# Refining a nanobody against a bacterial glycosyltransferase

The nanobody covered a largely helical patch on a bacterial glycosyltransferase, a surface where aliphatic and aromatic side chains lay among histidines, aspartates and other polar groups. Every structure here came from a model, and every effect on binding was computed from those structures rather than measured.

Target sequence: MNKDVIKVFIGYDPVESIAWHAMTSSIYEKSTRPVAIIPVNIRNLKGIFTRDRDPKQSNEFSITRFLVPYLCGYEGFAIFFDCDMLLRVDIAEIFDVLDQQPKKALYVVKHTYEPRNDIKYLNTVQYKYPRKNWSSVVLWDCGHKKNHILTSDFVNHASPMDLHRFTWLDDDEIGELDVRWNWLVGEYDSPPNDVKNIHWTVGGPYFDEYKNSDFSDEWFSQKDRFNFCQQRPKS

Starting nanobody: QLQLVESGGGLVQAGGSMRLSCAASGTIDLLAMGWHRQAPGKQRELVAKILLSYIEYDDSVKGRFTISRDNTKNTVYLQMNSLKVEDTAVYYCAATEAGPGGKTYWGQGTQVTVSS

Co-folded model of the target and the binder:
């Protein structure tokens, strides 16, 4: 296990590219450990991911997120995030769950909400189904033997429901992250002050309709920080 | 070691139907289960494959054959309809362990003969 470098995969979709950069910036700015941050971008997966896009998919990484164990060679731990998020804490804290819940194949926030909206900002339909938003934050044990099913061939052909419901795992092999790791803005009310990872699941604050969402000030502050370039003083 | 035992083969007239079964000696939940066939003088070829809900068929059998599984019985089925003389072959059940270096286990085969 490479204990010194944390592998982070963040879903990339060009329609909200700025979200990927803000999430990335929030991670490396706060990490106490070296991070390797890798876009899950279909344009980088030619020859690996060949599946036609289903028009019902909300983003370009809906399915490719399940390639993380394959991309890691089925070794070690890795973390997947959607891009419409912002991390507020040291990413290394996510591994604290391993002390309490050892030997799970993966760890997710086990949301149980009913979606409030039928349509997200980008005009994608929200379907009611079991385990909604469980796959938007995943701490993977890439070496877990049951995750070996997630080959390139399997991910290219599996039903989305088998993937998003984690049907290759028994319930006791799915670990649980605290809801603070995947706080659903637009679905949950009254956020605690110690939210760890903010998720604008209905639409990020970079969209005009959502500029005043919970935590939007933090997102724009993060944007300003990664856009910074020290200029020469004018004489 | 996983053992696979096919059954249900035999003689059938063209246009008829037949159902093959493959009983496994252990859990098949995460195995890629499939049916292959070998006609006299030909190489063994994939007929159908199932892994979880993913199903794949050879083009020559699409719309006529249906693969299914019952994980509680560790059994895989092949329902063969609208049989043709060219479907005549020995049919083999196969189970493949997913992931790198996965092994394939084979059954003994069952003869299917389609008469005109």
């Amino acid at each position: 296990m490479n204990k010194d470098v944390i592998k982070v995969f963040i879903g990339y979709d060009p329609v909200e590219s700025i979200a990927w950069h803000a999430m990335t910036s929030s991670i490396y700015e706060k990490s106490t450990r070296p991070v390797a941050i890798i876009p899950v971008n279909i344009r980088n997966l030619k020859g690996i991911f060949t599946r036609d896009r289903d028009p019902k998919q909300s983003n370009e990484f809906s399915i490719t997120r399940f390639l993380v164990p394959y991309l890691c060679g089925y070794e070690g731990f890795a973390i997947f995030f959607d891009c419409d998020m912002l991390l507020r804490v040291d990413i290394a804290e996510i591994f604290d769950v391993l002390d309490q819940q050892p030997k799970k194949a993966l760890y997710v926030v086990k949301h149980t909400y009913e979606p409030r909206n039928d349509i997200k900002y980008l005009n994608t339909v929200q379907y009611k189904y079991p385990r909604k938003n469980w796959s938007s934050v995943v701490l993977w044990d890439c070496g877990h033997k049951k995750n070996h099913i997630l080959t390139s061939d399997f991910v290219n052909h599996a039903s989305p429901m088998d993937l998003h419901r984690f049907t290759w795992l028994d319930d006791d092999e799915i670990g649980e992250l605290d809801v603070r790791w995947n706080w659903l803005v637009g679905e949950y009310d009254s956020p605690p002050n110690d939210v760890k990872n903010i998720h604008w699941t209905v639409g990020g604050p970079y969209f005009d309709e959502y500029k005043n969402s919970d935590f939007s000030d933090e997102w724009f502050s993060q944007k300003d920080r990664f856009n910074f370039c020290q200029q020469r003083p004018k004489s | 070691q996983l053992q696979l035992v096919e059954s249900g083969g035999g003689l059938v007239q063209a246009g008829g139907s037949m159902r093959l079964s493959c009983a496994a000696s252990g859990t098949i939940d995460l195995l890629a289960m499939g049916w292959h066939r070998q006609a006299p003088g030909k190489q063994r070829e994939l007929v159908a494959k199932i892994l979880l809900s993913y199903i794949e068929y050879d083009d020559s059998v699409k719309g006529r054959f249906t693969i299914s599984r019952d994980n509680t019985k560790n059994t895989v089925y092949l329902q063969m309809n609208s049989l043709k003389v060219e479907d005549t072959a020995v049919y083999y059940c196969a189970a493949t362990e997913a992931g790198p270096g996965g092994k394939t286990y084979w059954g003994q085969g069952t003869q299917v003969t389609v008469s005109s």

In the starting complex, the binder's Leu30 in CDR1 and Leu51 and Leu52 in CDR2 lay over a hydrophobic area formed by target Ile149, Phe154 and Trp168. Also in CDR2, Lys49 formed a salt bridge with target Asp153, Ser53 made hydrogen bonds, and Tyr54 leaned on target His157. CDR3 reached target Tyr74, His148 and Ile149.

Each design added one or more swaps to the incumbent, the best nanobody up to that point, and was compared with it. All swaps were in the binder.

## 1. Leu30Phe+Ser53Met

Leu30 in CDR1 rested against target Lys146 and Trp168. Ser53 in CDR2 hydrogen-bonded to target Ser159 and Asp162, engaging the latter through its backbone as well.

The design ranked far lower than the starting nanobody, which remained the incumbent. It could not be placed reliably on the target. Both swaps added bulk, and methionine also removed a hydroxyl, so crowding or lost hydrogen bonds may have been responsible. Neither swap could be blamed individually.

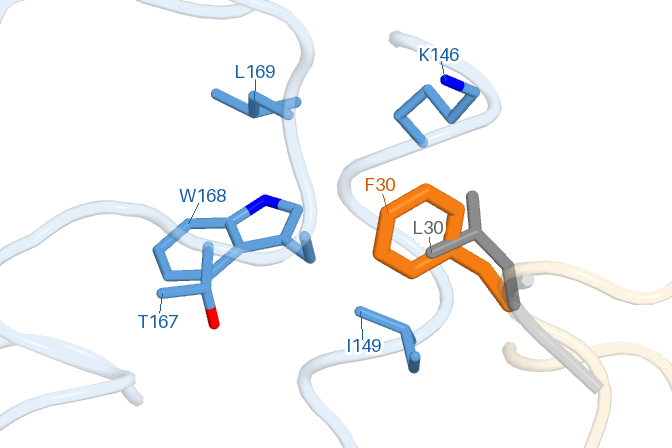
Leu30Phe beside target Lys146, Ile149 and Trp168, with the old side chain in gray, the new one in orange and target residues in blue. Here and below, any dashes link polar atoms that lie close in one sampled model; some don't hold up in repeat predictions, and the text doesn't count them.

## 2. Tyr54His

The ring of Tyr54 in CDR2 lay against target His157, and this swap substituted a smaller, more polar ring.

Predicted binding was essentially unchanged, and the incumbent kept its tyrosine. His54 still lay against target His157 and added a hydrogen bond to that residue's backbone. In this setting, either ring apparently served about equally well.

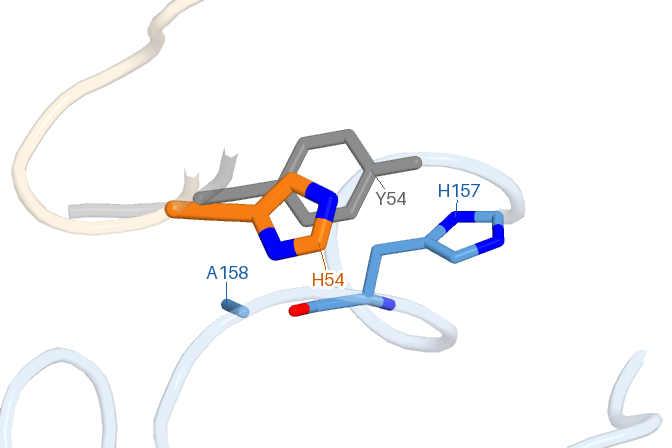
Tyr54His next to target His157 and Ala158.

## 3. Ser53Gly

This swap removed the side chain of Ser53, the CDR2 residue hydrogen-bonded to target Ser159 and Asp162.

The design underperformed the incumbent by a wide margin in silico and was dropped. No dependable binding geometry emerged. A serine hydroxyl is a good hydrogen-bond donor to a carboxylate, so its loss probably mattered, and glycine may also have loosened the loop.

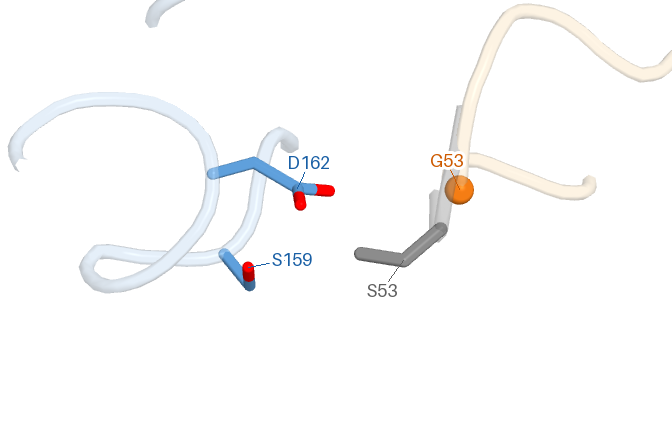
Ser53Gly with target Ser159 and Asp162.

## 4. Leu51Ser

Leu51 in CDR2, here exchanged for a small polar residue, nestled against target Ile149 and Phe154.

Predicted binding was sharply reduced, so the starting nanobody stayed in place. The variant's position on the target was uncertain. Serine probably could not cover these nonpolar side chains as leucine had, and they offered its hydroxyl no good partner.

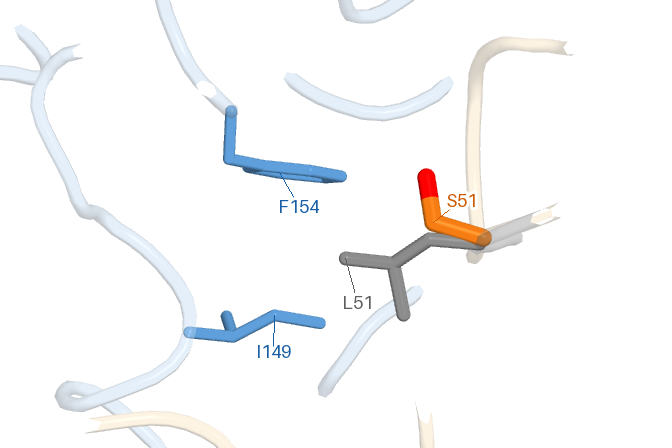
Leu51Ser overlaid on the earlier design's pose, with target Ile149 and Phe154.

## 5. Ala32Asp

Ala32 in CDR1 had no consistent contact with the target. Aspartate placed a negative charge at this position.

The design ranked higher and became the incumbent, carrying Asp32 forward. The aspartate had no lasting target contact either. Elsewhere, the binder's Ala98 eased away from target Ile149, and its Gly99 lost a backbone-to-backbone hydrogen bond with target His148. These changes did not explain the gain.

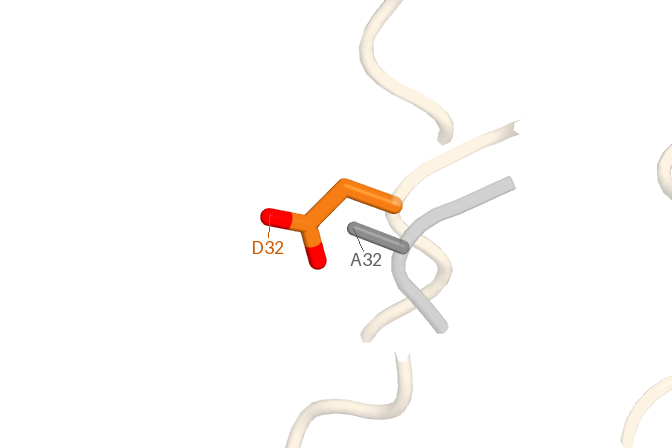
Ala32Asp, with no target residue near enough to be drawn.

## 6. Leu51Phe

The CDR2 leucine that touched target Ile149 and Phe154 was replaced by a larger, aromatic residue.

This design ranked far worse than the incumbent, and leucine was retained. Modelling gave no trustworthy arrangement of the complex. Together with the serine result, this suggested that the site required a particular size and shape as well as nonpolar character.

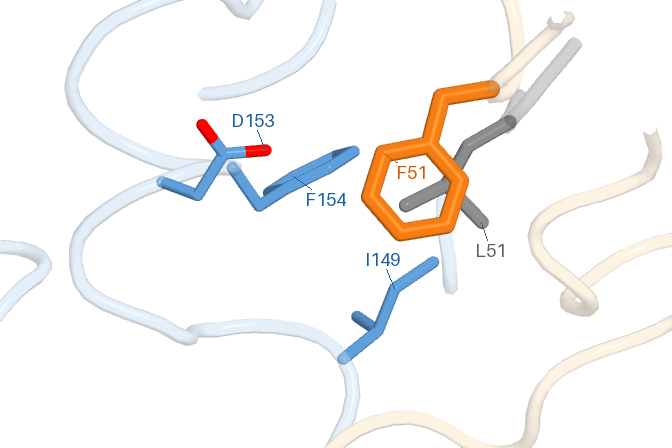
Leu51Phe among target Ile149, Asp153 and Phe154.

## 7. Glu56Lys+Lys103Ala

Neither Glu56 in CDR2 nor Lys103 in CDR3 touched the target consistently. The first swap reversed a charge, and the second removed one.

Predicted binding was improved, and both swaps passed into the new incumbent. Neither new residue settled against the target, but the binder's Tyr54 gained a hydrogen bond to target Asp153 and now lay against both Asp153 and Phe154. Removing a negative charge near the tyrosine may have helped CDR2 approach this acidic part of the target. Because the swaps arrived together, their separate contributions were unknown.

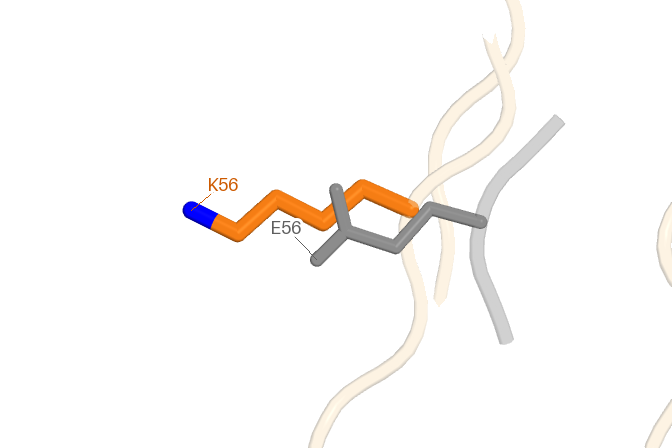
Glu56Lys, with no target residue within drawing distance.

## 8. Gly99Gln

Gly99 in CDR3 only grazed target His148 in the incumbent. Glutamine introduced a long polar side chain there.

The design ranked much lower and was set aside. Its placement was too uncertain for contacts to be read. Glycine fits tight spaces and backbone angles that other residues tolerate poorly, and the loop may have depended on either property.

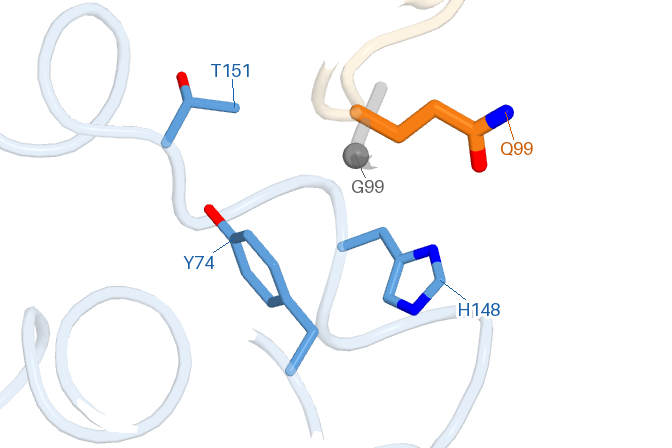
Gly99Gln near target Tyr74, His148 and Thr151.

## 9. Ser53Thr

At this stage, Ser53 in CDR2 hydrogen-bonded to target Asp162. Threonine differs from serine by a methyl branch.

The two designs ranked about level, and serine stayed. Thr53 also bonded to target Asp162. Set beside the large loss with glycine, this result pointed to the hydroxyl as the useful feature, with room for a little extra bulk.

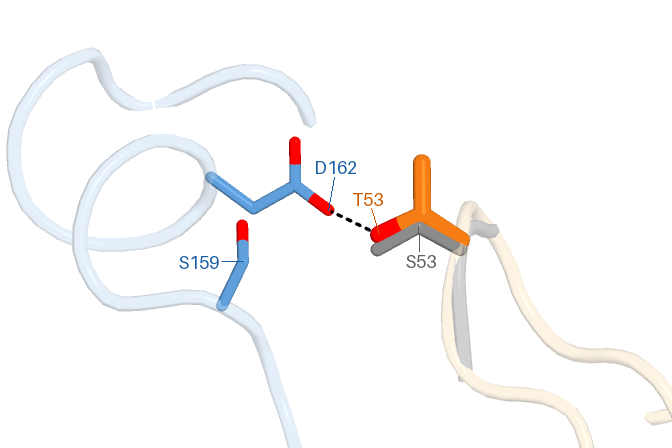
Ser53Thr alongside target Ser159 and Asp162.

## 10. Tyr54His

Histidine was tried at this CDR2 position on the current incumbent, where Tyr54 hydrogen-bonded to target Asp153 and lay against Asp153, Phe154 and His157.

Predicted binding was greatly reduced, and the swap was discarded. As in design 2, His54 touched target His157 and bonded to its backbone, but it did not engage Asp153 or Phe154. The likely difference was that tyrosine now did more, so replacing it cost more. A swap that was neutral in one background had proved costly in another.

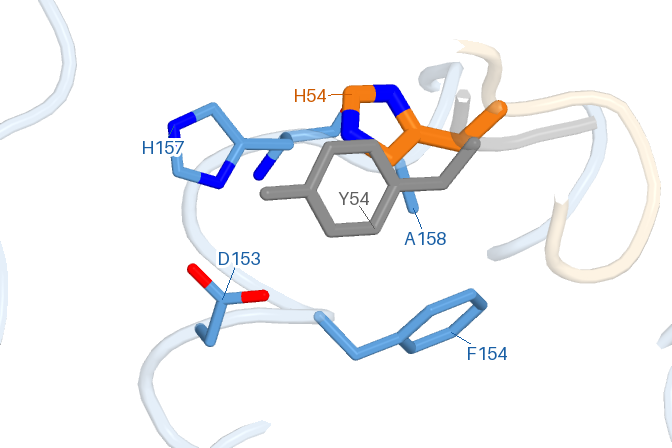
Tyr54His with target Asp153, Phe154, His157 and Ala158.

## 11. Tyr54Pro+Pro100Glu

Tyr54 in CDR2 spanned target Asp153, Phe154 and His157, while Pro100 in CDR3 sat against target Tyr74.

The pair underperformed heavily in silico, leaving the incumbent as it was. No reliable bound structure was obtained. The design gave up an aromatic ring, put a charge where a nonpolar contact had been, and altered the backbone constraints of both loops. Any of these could have contributed.

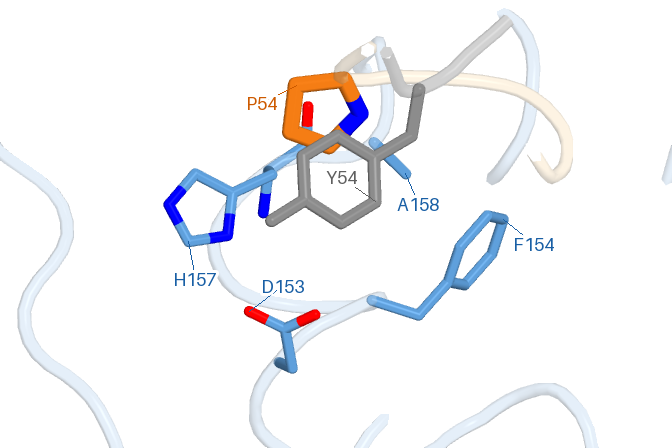
Tyr54Pro superimposed on the earlier design's pose, with target Asp153, Phe154 and His157.

## 12. Leu51Ile+Ala98Asp

Leu51 in CDR2 contacted target Ile149 and Phe154. Ala98 in CDR3 lightly brushed target His148, Ile149 and Thr151.

The design ranked far below the incumbent, and neither swap was kept. Ile51 retained leucine's partners, while Asp98 met target Thr151 and made a backbone hydrogen bond with target His148. However, the binder's Tyr54 lost contact with target Phe154. Isoleucine's different branching may have nudged CDR2, or aspartate may have been costly to shield from water. The combined design could not distinguish these possibilities.

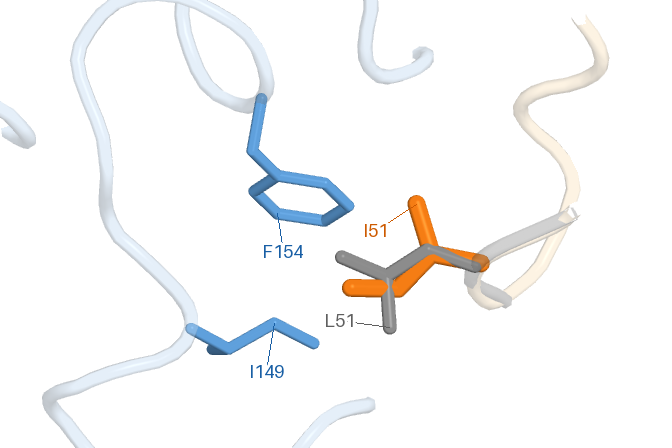
Leu51Ile against target Ile149 and Phe154.

## 13. Tyr54Asn

A short amide replaced the CDR2 tyrosine, which bonded to target Asp153 and extended across Phe154 and His157.

Predicted binding was strongly reduced, so tyrosine remained. Asn54 touched only target Ala158. Like histidine, asparagine seemed unable to span the surface that tyrosine covered in this incumbent, and it also lacked a ring to lay against target His157.

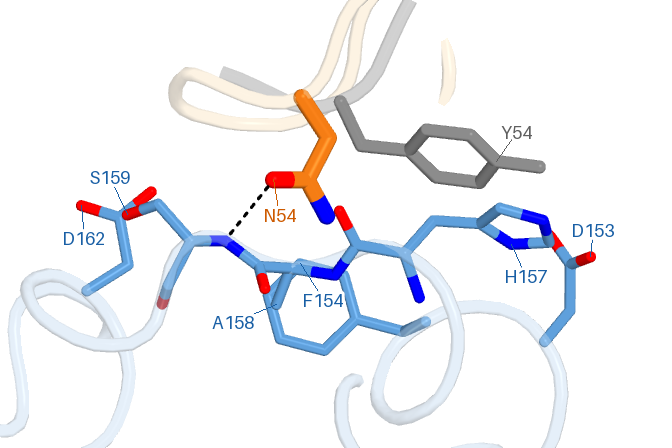
Tyr54Asn amid target Asp153, Phe154, His157 and Ala158.

## 14. Ala98Gly

Ala98 in CDR3 made only glancing contact with target His148, Ile149 and Thr151. Glycine removed its methyl group.

The design outperformed the incumbent in silico and took its place. Gly98 still skimmed target His148 and Thr151, and the binder's Leu30 now also reached target Ile149. The binder's Asp32 came close to target Asp153, a potentially repulsive pairing. A smaller, more flexible residue may have let the loops settle over the hydrophobic area, with enough benefit to outweigh that repulsion.

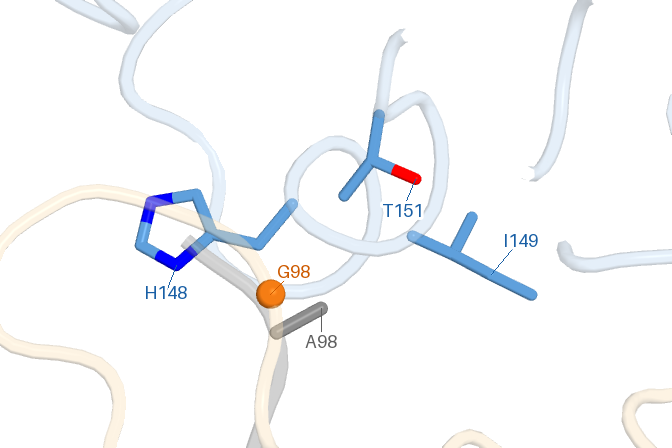
Ala98Gly beside target His148, Ile149 and Thr151.

## 15. Leu51Asp

This swap put a carboxylate where Leu51 in CDR2 met target Ile149 and Phe154.

The design ranked far worse, and the incumbent stood. How it would sit on the target remained unresolved. Burying a charge against nonpolar side chains is generally costly, and aspartate, like serine and phenylalanine, probably failed to reproduce leucine's fit.

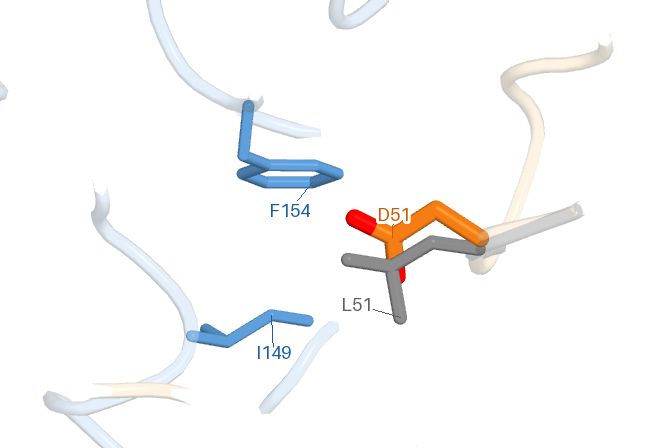
Leu51Asp placed on the earlier design's pose, with target Ile149 and Phe154.

## The resulting nanobody

Design 14 was the best overall. It carried Ala32Asp+Glu56Lys+Ala98Gly+Lys103Ala, ranked far higher than the starting nanobody, and had a confidently predicted interface.

Final sequence: QLQLVESGGGLVQAGGSMRLSCAASGTIDLLDMGWHRQAPGKQRELVAKILLSYIKYDDSVKGRFTISRDNTKNTVYLQMNSLKVEDTAVYYCAATEGGPGGATYWGQGTQVTVSS

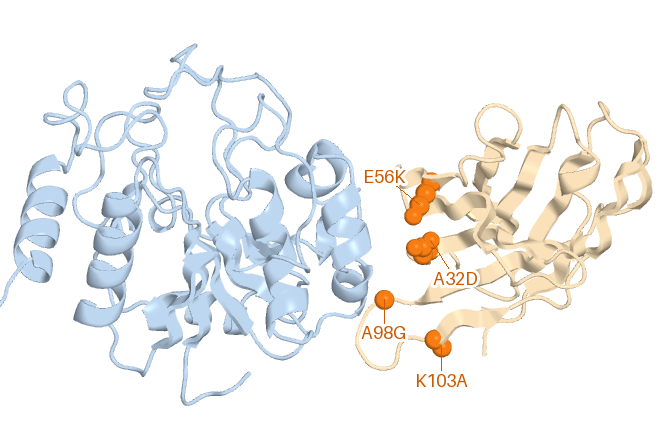
The whole final complex, with the target in pale blue, the binder in pale orange and side chains that differ from the start as orange spheres.

## What this target wants from a binder

The predictions favored a hydrophobic center, with the binder's Leu30, Leu51 and Leu52 covering target Ile149, Phe154 and Trp168. Position 51 preferred a medium-sized aliphatic side chain: small polar, aromatic and acidic replacements all ranked far lower, while isoleucine was never tested alone.

Around that center, they favored a small hydroxyl-bearing residue at binder position 53, facing target Asp162, and tyrosine at 54. In the final model, that tyrosine lay across target Asp153, Phe154 and His157 and hydrogen-bonded to the aspartate and the histidine. The binder's Lys49 paired with target Asp153, and its Pro100 rested on target Tyr74 and His148. Support for Leu30, Lys49, Leu52 and Pro100 came mainly from modelled contacts, since none was swapped on its own.

In CDR3, the predictions favored glycine at 98 and 99. They argued against glutamine at 99, removing the hydroxyl at 53, or shrinking Tyr54 once it was fully engaged. The gains in predicted binding all came from positions with little or no direct target contact, so the favored approach was to preserve the central side chains and vary their surroundings.